User: The target is a RidA family protein from Xanthomonadales: MSRHLFLVAALAAMSGCASTALQPERTCFHSMEQLEQDIGFCQAVRSGNTLHVSGVSAGGTMDSAVRSVYARLDEILEANGLSSANVVRETVFATDLDAFIENKSIRREFYGTSLPAASWVQVQRLYLPSYVVEVELTAEYAK

The starting nanobody is: DVQLVESGGGLVQPGGSLRLSCAASESLSSLYGMAWYRQGPGEQRELVAVISSKRKKDYADSVKGRFTISRDNAKNMVYLLMSNLRPEDTAVYYCNRPNYEPWGQGTQVTVSS

Predicted starting complex, target first:
């Protein structure tokens, strides 16, 4: 009879911890606010110590598009108090992945010695048919 | 909204030089990167040059060694000095923040062969 009362009390104590972590602090950063609000996204979202950067896309030749994308990513990071040295994750979407790879030196110059985790993938289509590359980032603030 | 007005385009002979100017309606100190793009006949708009807030410069391969981007934050001006111009440099040139919309009217550069 005494073993059954101890098990009920232990289970009730663990339920209360899950209810305290409901709403992480988040801040939306806009580059083109009206367009982003109409579509329903932020150019970047800060959630705690992490900045999540929405994909930046460009068209034209792959050389021009890659330079343009990384220049804009640098602006977005700087506007949020960061640099490429804070980037921990990168994903590249390209409509012609071989063309992107031929231009990887532009990307390498962007990161210098501070290398992110990375994925590079070919896709059939980006948001506009004229887009050839899109890059999204995740960055972290110094603790 | 930031207003950016391009000027300094014109007709030039091959091998000639031009300086394009971009006047910003806001202080360049509050803008980070600045860029020049161009769009030739029947082509998509492409990056020509970019300059960061720390004055780091980058160029399209087709213009390296011939074009120089600069910024004067005191005058709220961005410049593109174009040297040794070629017929393939014929385009409408646009100043903007990197890959930012909307675009201005631009300034026409025509290099006659």
């Amino acid at each position: 009879m005494s073993r059954h009362l101890f098990l009920v009390a232990a289970l009730a104590a663990m339920s209360g911890c899950a209810s305290t972590a409901l709403q992480p602090e988040r801040t939306c950063f806009h580059s083109m606010e009206q367009l982003e609000q109409d579509i329903g996204f932020c150019q970047a979202v800060r959630s705690g110590n992490t900045l999540h950067v929405s994909g930046v896309s460009a068209g034209g030749t792959m050389d021009s598009a890659v330079r343009s994308v990384y220049a804009r990513l640098d602006e977005i990071l700087e506007a949020n108090g960061l640099s490429s040295a804070n980037v921990v994750r990168e994903t590249v979407f390209a409509t012609d992945l071989d063309a992107f790879i031929e231009n990887k030196s532009i990307r390498r110059e962007f990161y210098g010695t501070s290398l992110p985790a990375a994925s590079w993938v070919q896709v059939q289509r980006l948001y506009l048919p004229s887009y050839v590359v899109e890059v999204e980032l995740t960055a972290e603030y110094a603790k | 909204d930031v207003q950016l007005v391009e000027s300094g385009g014109g007709l030039v002979q091959p091998g000639g030089s031009l300086r394009l100017s971009c006047a910003a309606s806001e202080s360049l100190s509050s803008l980070y990167g600045m860029a020049w793009y161009r769009q030739g006949p029947g082509e998509q708009r492409e990056l020509v040059a970019v300059i960061s807030s720390k004055r780091k410069k980058d160029y399209a391969d087709s213009v390296k060694g011939r074009f120089t981007i600069s910024r004067d934050n005191a005058k709220n001006m961005v410049y593109l000095l174009m040297s040794n111009l070629r017929p393939e440099d014929t385009a409408v040139y646009y100043c903007n923040r990197p890959n930012y919309e909307p675009w201005g009217q631009g300034t026409q550069v025509t290099v006659s062969s």

How does it sit on the target?

Reply: It lies mainly along one target helix. With each chain numbered sequentially, not by an antibody scheme, its framework meets target G60, S64, R67 and S68, and CDR2 reaches R67, A71 and E78. CDR1 rests on target E75, E78 and A79. In CDR3, R97 forms a salt bridge with target E75, P98 and N99 lie against target R72, and Y100 reaches target S31 and M32. These structures are computed, and every statement about binding is a prediction drawn from them, not a measurement.

User: What does D58→S do in the binder's CDR2?

Reply: It is predicted to be advantageous. D58 forms a salt bridge with target R67 but sits near the negative target E109. Serine holds R67 through a hydrogen bond, probably while relieving that repulsion. This variant becomes the running best.

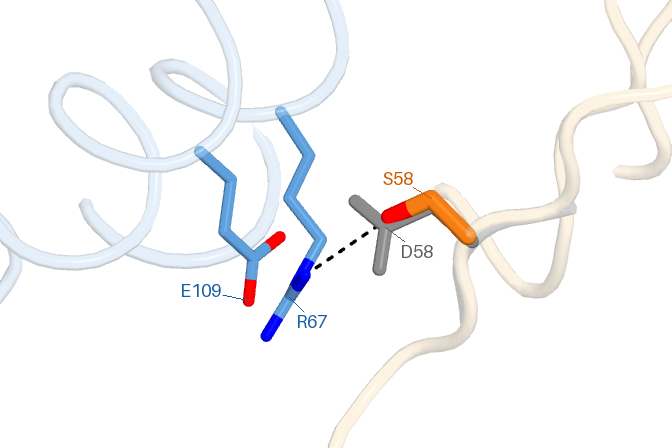
D58→S beside target R67 and E109, with the old side chain gray, the new one orange and target residues blue. Here and below, any dashes link polar atoms that lie close in one sampled model; only those that persist from model to model count as bonds in the text.

User: What about E101→L in CDR3?

Reply: The variant is far less likely to bind, by the model, and is set aside. E101 only grazes target M32, yet with leucine the nanobody has no reliable placement. The contacts do not explain why.

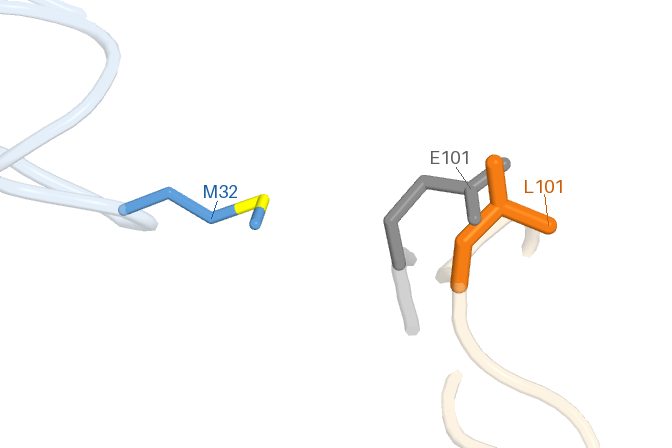
E101→L near target M32.

User: And S58→T together with N99→I?

Reply: The pair is predicted to be tolerated, with little net change. Threonine loses the hydrogen bond to target R67. Isoleucine gives up hydrogen bonds to target S57 and R72 but adds packing against V69. Gains and losses may cancel, and the running best keeps S58 and N99.

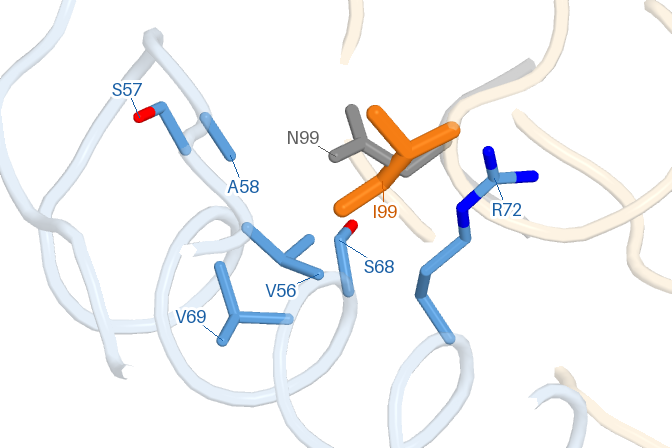
N99→I among target S57, S68, V69 and R72.

User: How do Y32→R in CDR1 and R97→Y fare?

Reply: They are predicted to be severely damaging, and neither is kept. Y32 lies against target E75, E78 and A79, while R97 pairs with E75. The variant has no dependable pose. Losing the salt bridge is a plausible cause, though either edit could contribute.

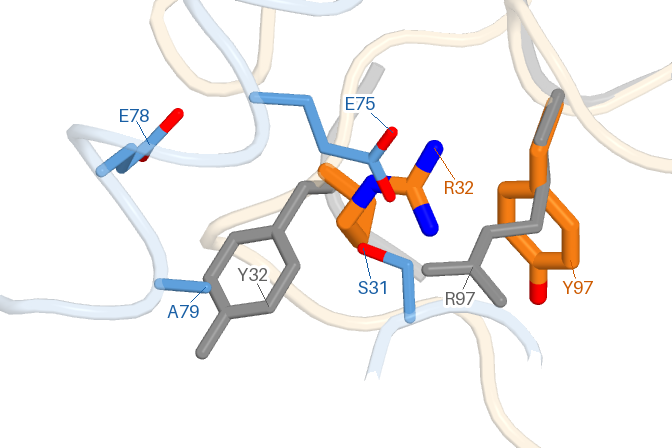
Y32→R and R97→Y, laid onto the earlier pose, near target E75, E78 and A79.

User: What happens with P98→V and Y100→F?

Reply: By the model, binding becomes far less likely, so both are dropped. In the running best, P98 rests on target A71 and R72, and Y100 hydrogen-bonds to target S31 and E75. Removing proline's rigidity and tyrosine's hydroxyl together may be why no convincing complex emerges.

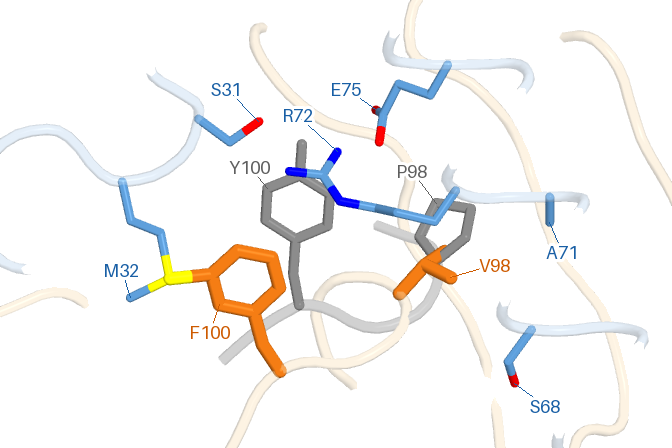
P98→V and Y100→F with target S31, A71, R72 and E75.

User: And Y100→W alone?

Reply: It is predicted to be damaging, so Y100 stays. Tryptophan still touches target S31, M32 and R72 but loses the hydrogen bonds to S31 and E75, and binder N99 loses its backbone bond to R72. A larger ring apparently cannot replace those polar contacts.

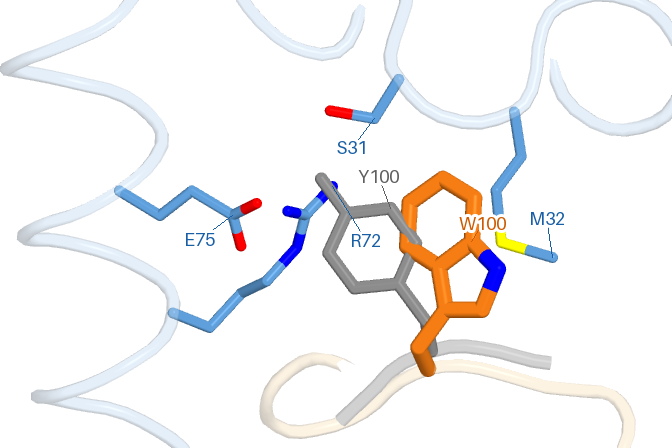
Y100→W beside target S31, M32, R72 and E75.

User: What about L31→P in CDR1 with N99→I?

Reply: This variant is more likely to bind, by the model, and becomes the running best. Binder L31 hardly reaches target E75, whereas proline settles against E78 and A79, taking over from binder Y32. Binder S30 gains a hydrogen bond to E78, and I99 again trades hydrogen bonds for nonpolar contact with target V69. Proline may set CDR1 in a useful shape, but neither edit is tested alone.

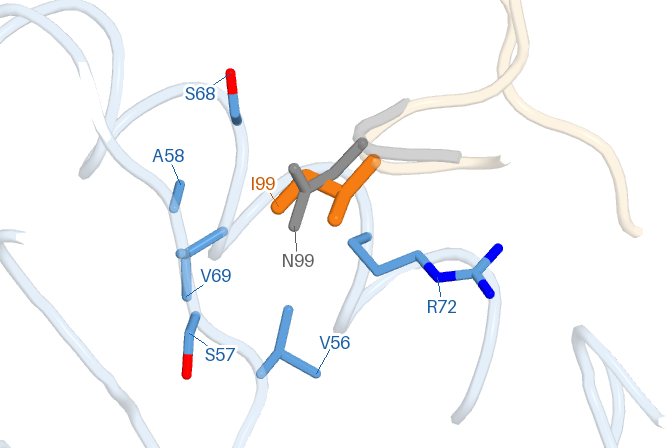
N99→I with target S57, S68, V69 and R72.

User: From there, what do I99→L and Y100→W do?

Reply: They are predicted to be highly damaging and are not carried forward. I99 fits against target S68, V69 and R72, and Y100 against target M32. Different branching beside a bulkier ring may spoil that fit, as the variant cannot be placed with confidence.

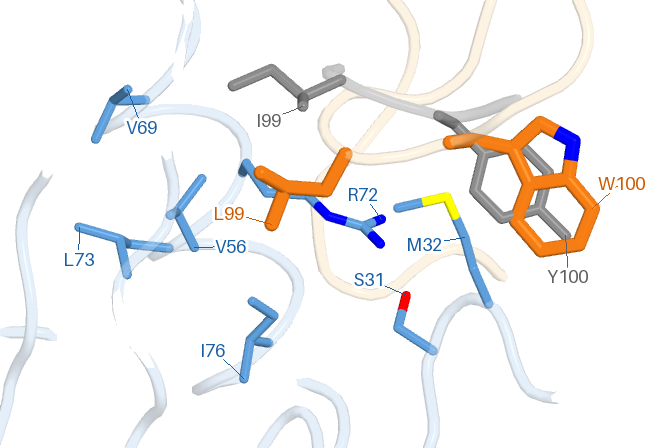
I99→L and Y100→W, laid onto the earlier pose, near target M32, V69 and R72.

User: And I99→T with Y100→F?

Reply: The model makes this variant much less likely to bind, so the running best stands. Threonine still meets target S68, V69 and R72, and phenylalanine still meets M32, but binder S30 and P31 lose hold of target E78. A smaller, polar residue may suit the V69 patch poorly, though the missing tyrosine hydroxyl could also matter.

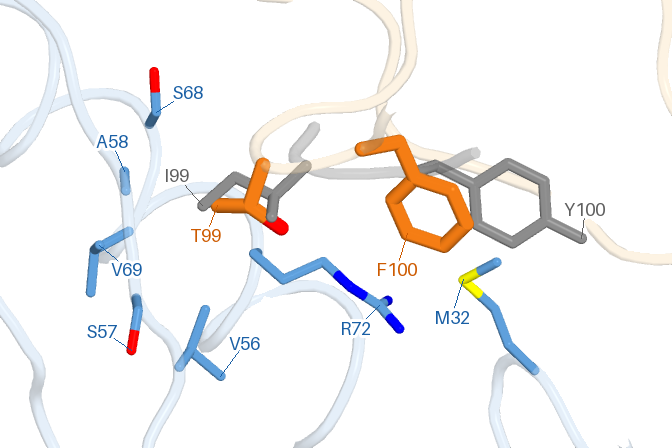
I99→T and Y100→F among target M32, V56, S68, V69 and R72.

User: How about R97→K with I99→V?

Reply: Together they are predicted to be severely damaging, and both are discarded. R97 bonds to target S31 and E75, while I99 covers target V69. Lysine keeps the charge without arginine's broad hydrogen-bonding group, and valine is shorter than isoleucine. Either could explain the lack of a reliable pose.

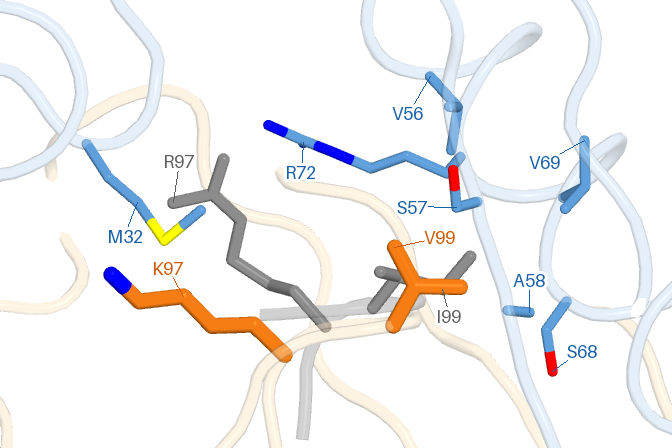
R97→K and I99→V near target M32, S68, V69 and R72.

User: What of Y59→F in CDR2 with R97→D?

Reply: Binding is far less likely, by the model, and neither edit stays. Y59 holds target R67 through its backbone, which phenylalanine could also do. Aspartate, however, puts a negative charge where R97 pairs with target E75. That makes it the likelier culprit, although no trustworthy pose is available to check.

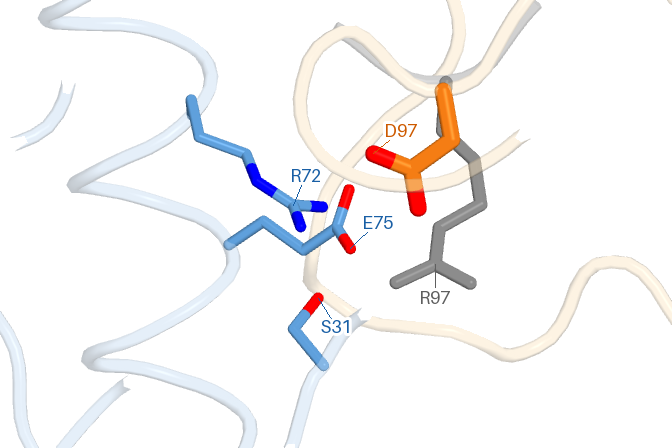
R97→D, laid onto the earlier pose, beside target S31, R72 and E75.

User: What do Y32→R and G33→H do in CDR1?

Reply: They are predicted to be advantageous, and both enter the running best. Binder position 32 only brushes target E75, before and after. G33 also makes little contact, but histidine lies against target D74 and E75, hydrogen-bonding to D74 and, through its backbone, to E75. It appears to fill unused space on this acidic stretch.

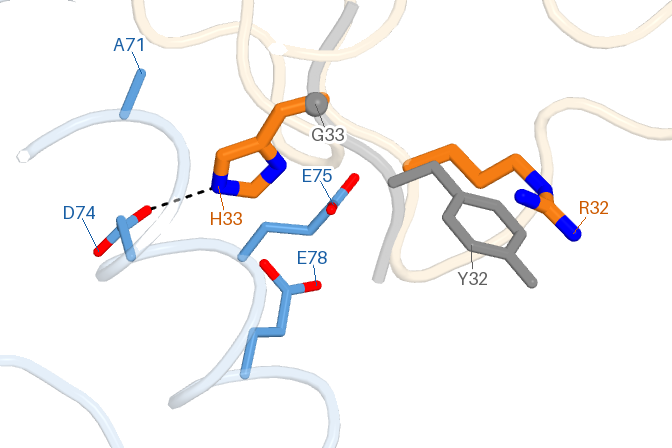
G33→H and Y32→R with target A71, D74, E75 and E78.

User: What if H33→G follows, with R32 left in place?

Reply: That variant is far less likely to bind, by the model. Glycine keeps the backbone bond to target E75 but loses the packing and the bond to D74. This isolates the histidine side chain as important, and H33 stays.

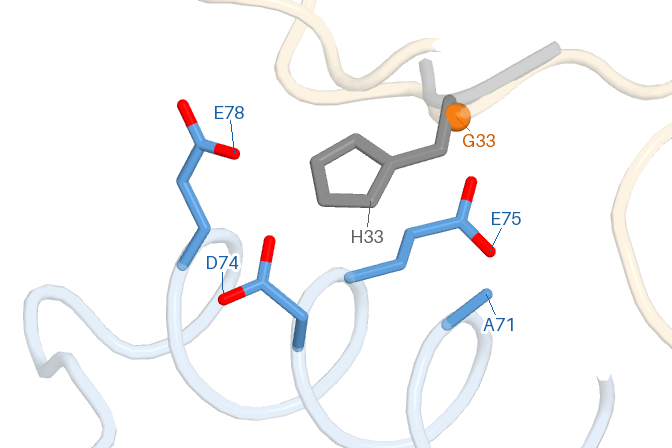
H33→G beside target D74 and E75.

User: And R97→I on its own?

Reply: It is predicted to be highly damaging. Isoleucine cannot form the salt bridge with target E75, and the nanobody finds no settled position. This single edit supports what the paired edits suggest about R97, which is retained.

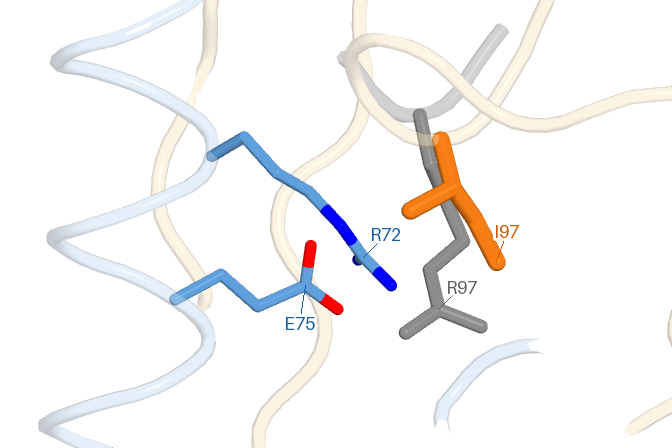
R97→I near target R72 and E75.

User: How does Y59→R fare with I99→L?

Reply: By the model, the pair is much less likely to bind and is dropped. Y59 has a backbone bond to target R67, and I99 sits on target S68 and V69. Arginine might repel R67, or leucine might fit badly, but the variant's placement is too uncertain to tell.

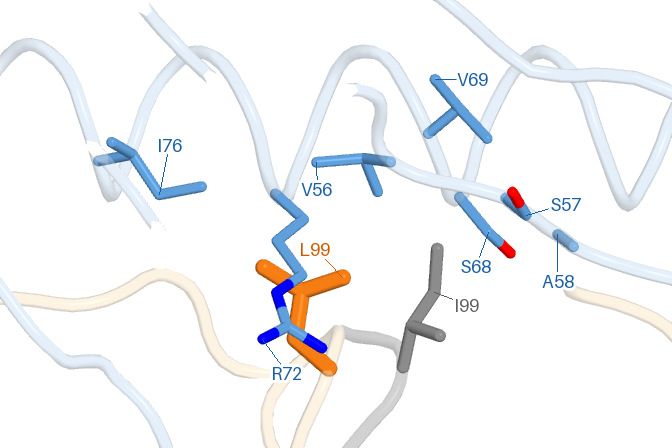
I99→L, laid onto the earlier pose, among target S68, V69 and R72.

User: What about V50→F and S53→R in CDR2?

Reply: They are predicted to be severely damaging, leaving the running best unchanged. V50 sits against target A71, and S53 hydrogen-bonds to target E78. Both replacements are much larger and may crowd the helix, which would explain why no credible complex results.

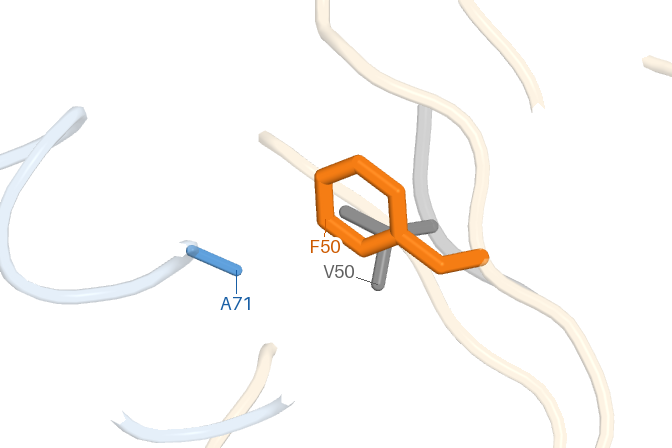
V50→F beside target A71.

User: And K54→N with S58→F?

Reply: This variant is less likely to bind, by the model, and is not kept. K54 in CDR2 only skims target E78, while S58 hydrogen-bonds to target R67. Neither replacement makes a lasting contact. The lost bond may matter, but the tolerated variant with T58 also lacks it, so ring bulk or the lost positive charge may contribute.

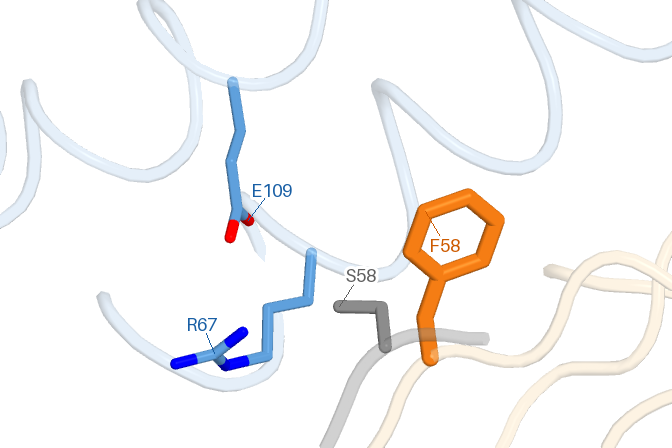
S58→F near target R67 and E109.

User: Which design is best overall, and what does this target want from a binder?

Reply: The best carries L31→P, Y32→R, G33→H, D58→S and N99→I. By the model, it is far more likely to bind than the start, and its interface is confidently predicted. Its sequence is: DVQLVESGGGLVQPGGSLRLSCAASESLSSPRHMAWYRQGPGEQRELVAVISSKRKKSYADSVKGRFTISRDNAKNMVYLLMSNLRPEDTAVYYCNRPIYEPWGQGTQVTVSS

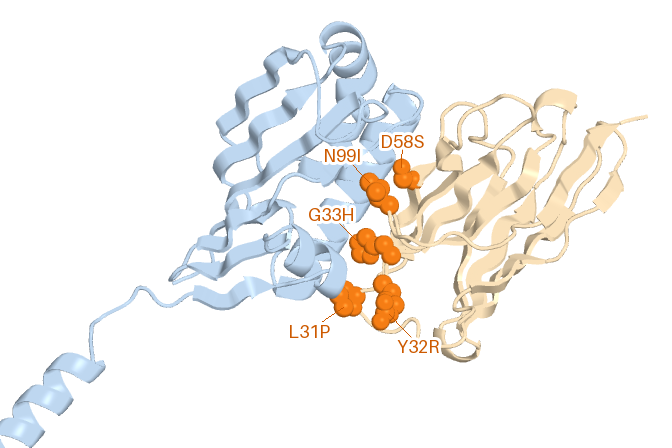
The final complex, with the target pale blue, the binder pale orange and side chains that differ from the start as orange spheres.

The predictions favor a binder that follows the target helix from S64 to A79 and matches its chemistry along the way. At the acidic end, they favor binder R97 paired with target E75, H33 against target D74, and S30, P31 and S53 around target E78. In the middle, they favor compact nonpolar side chains, with binder V50 and P98 on target A71 and I99 on target V69. Tyrosine is preferred at binder position 100, where it offers both a ring for target M32 and hydrogen bonds to S31 and E75. Near target R67, they favor a small, neutral serine at binder position 58, with binder D61 supplying the salt bridge.

They argue against replacing binder R97, removing the H33 side chain, or making Y100→W or E101→L. Added bulk in CDR2 and leucine, valine or threonine at binder position 99 also look unfavorable, though that evidence comes only from paired edits.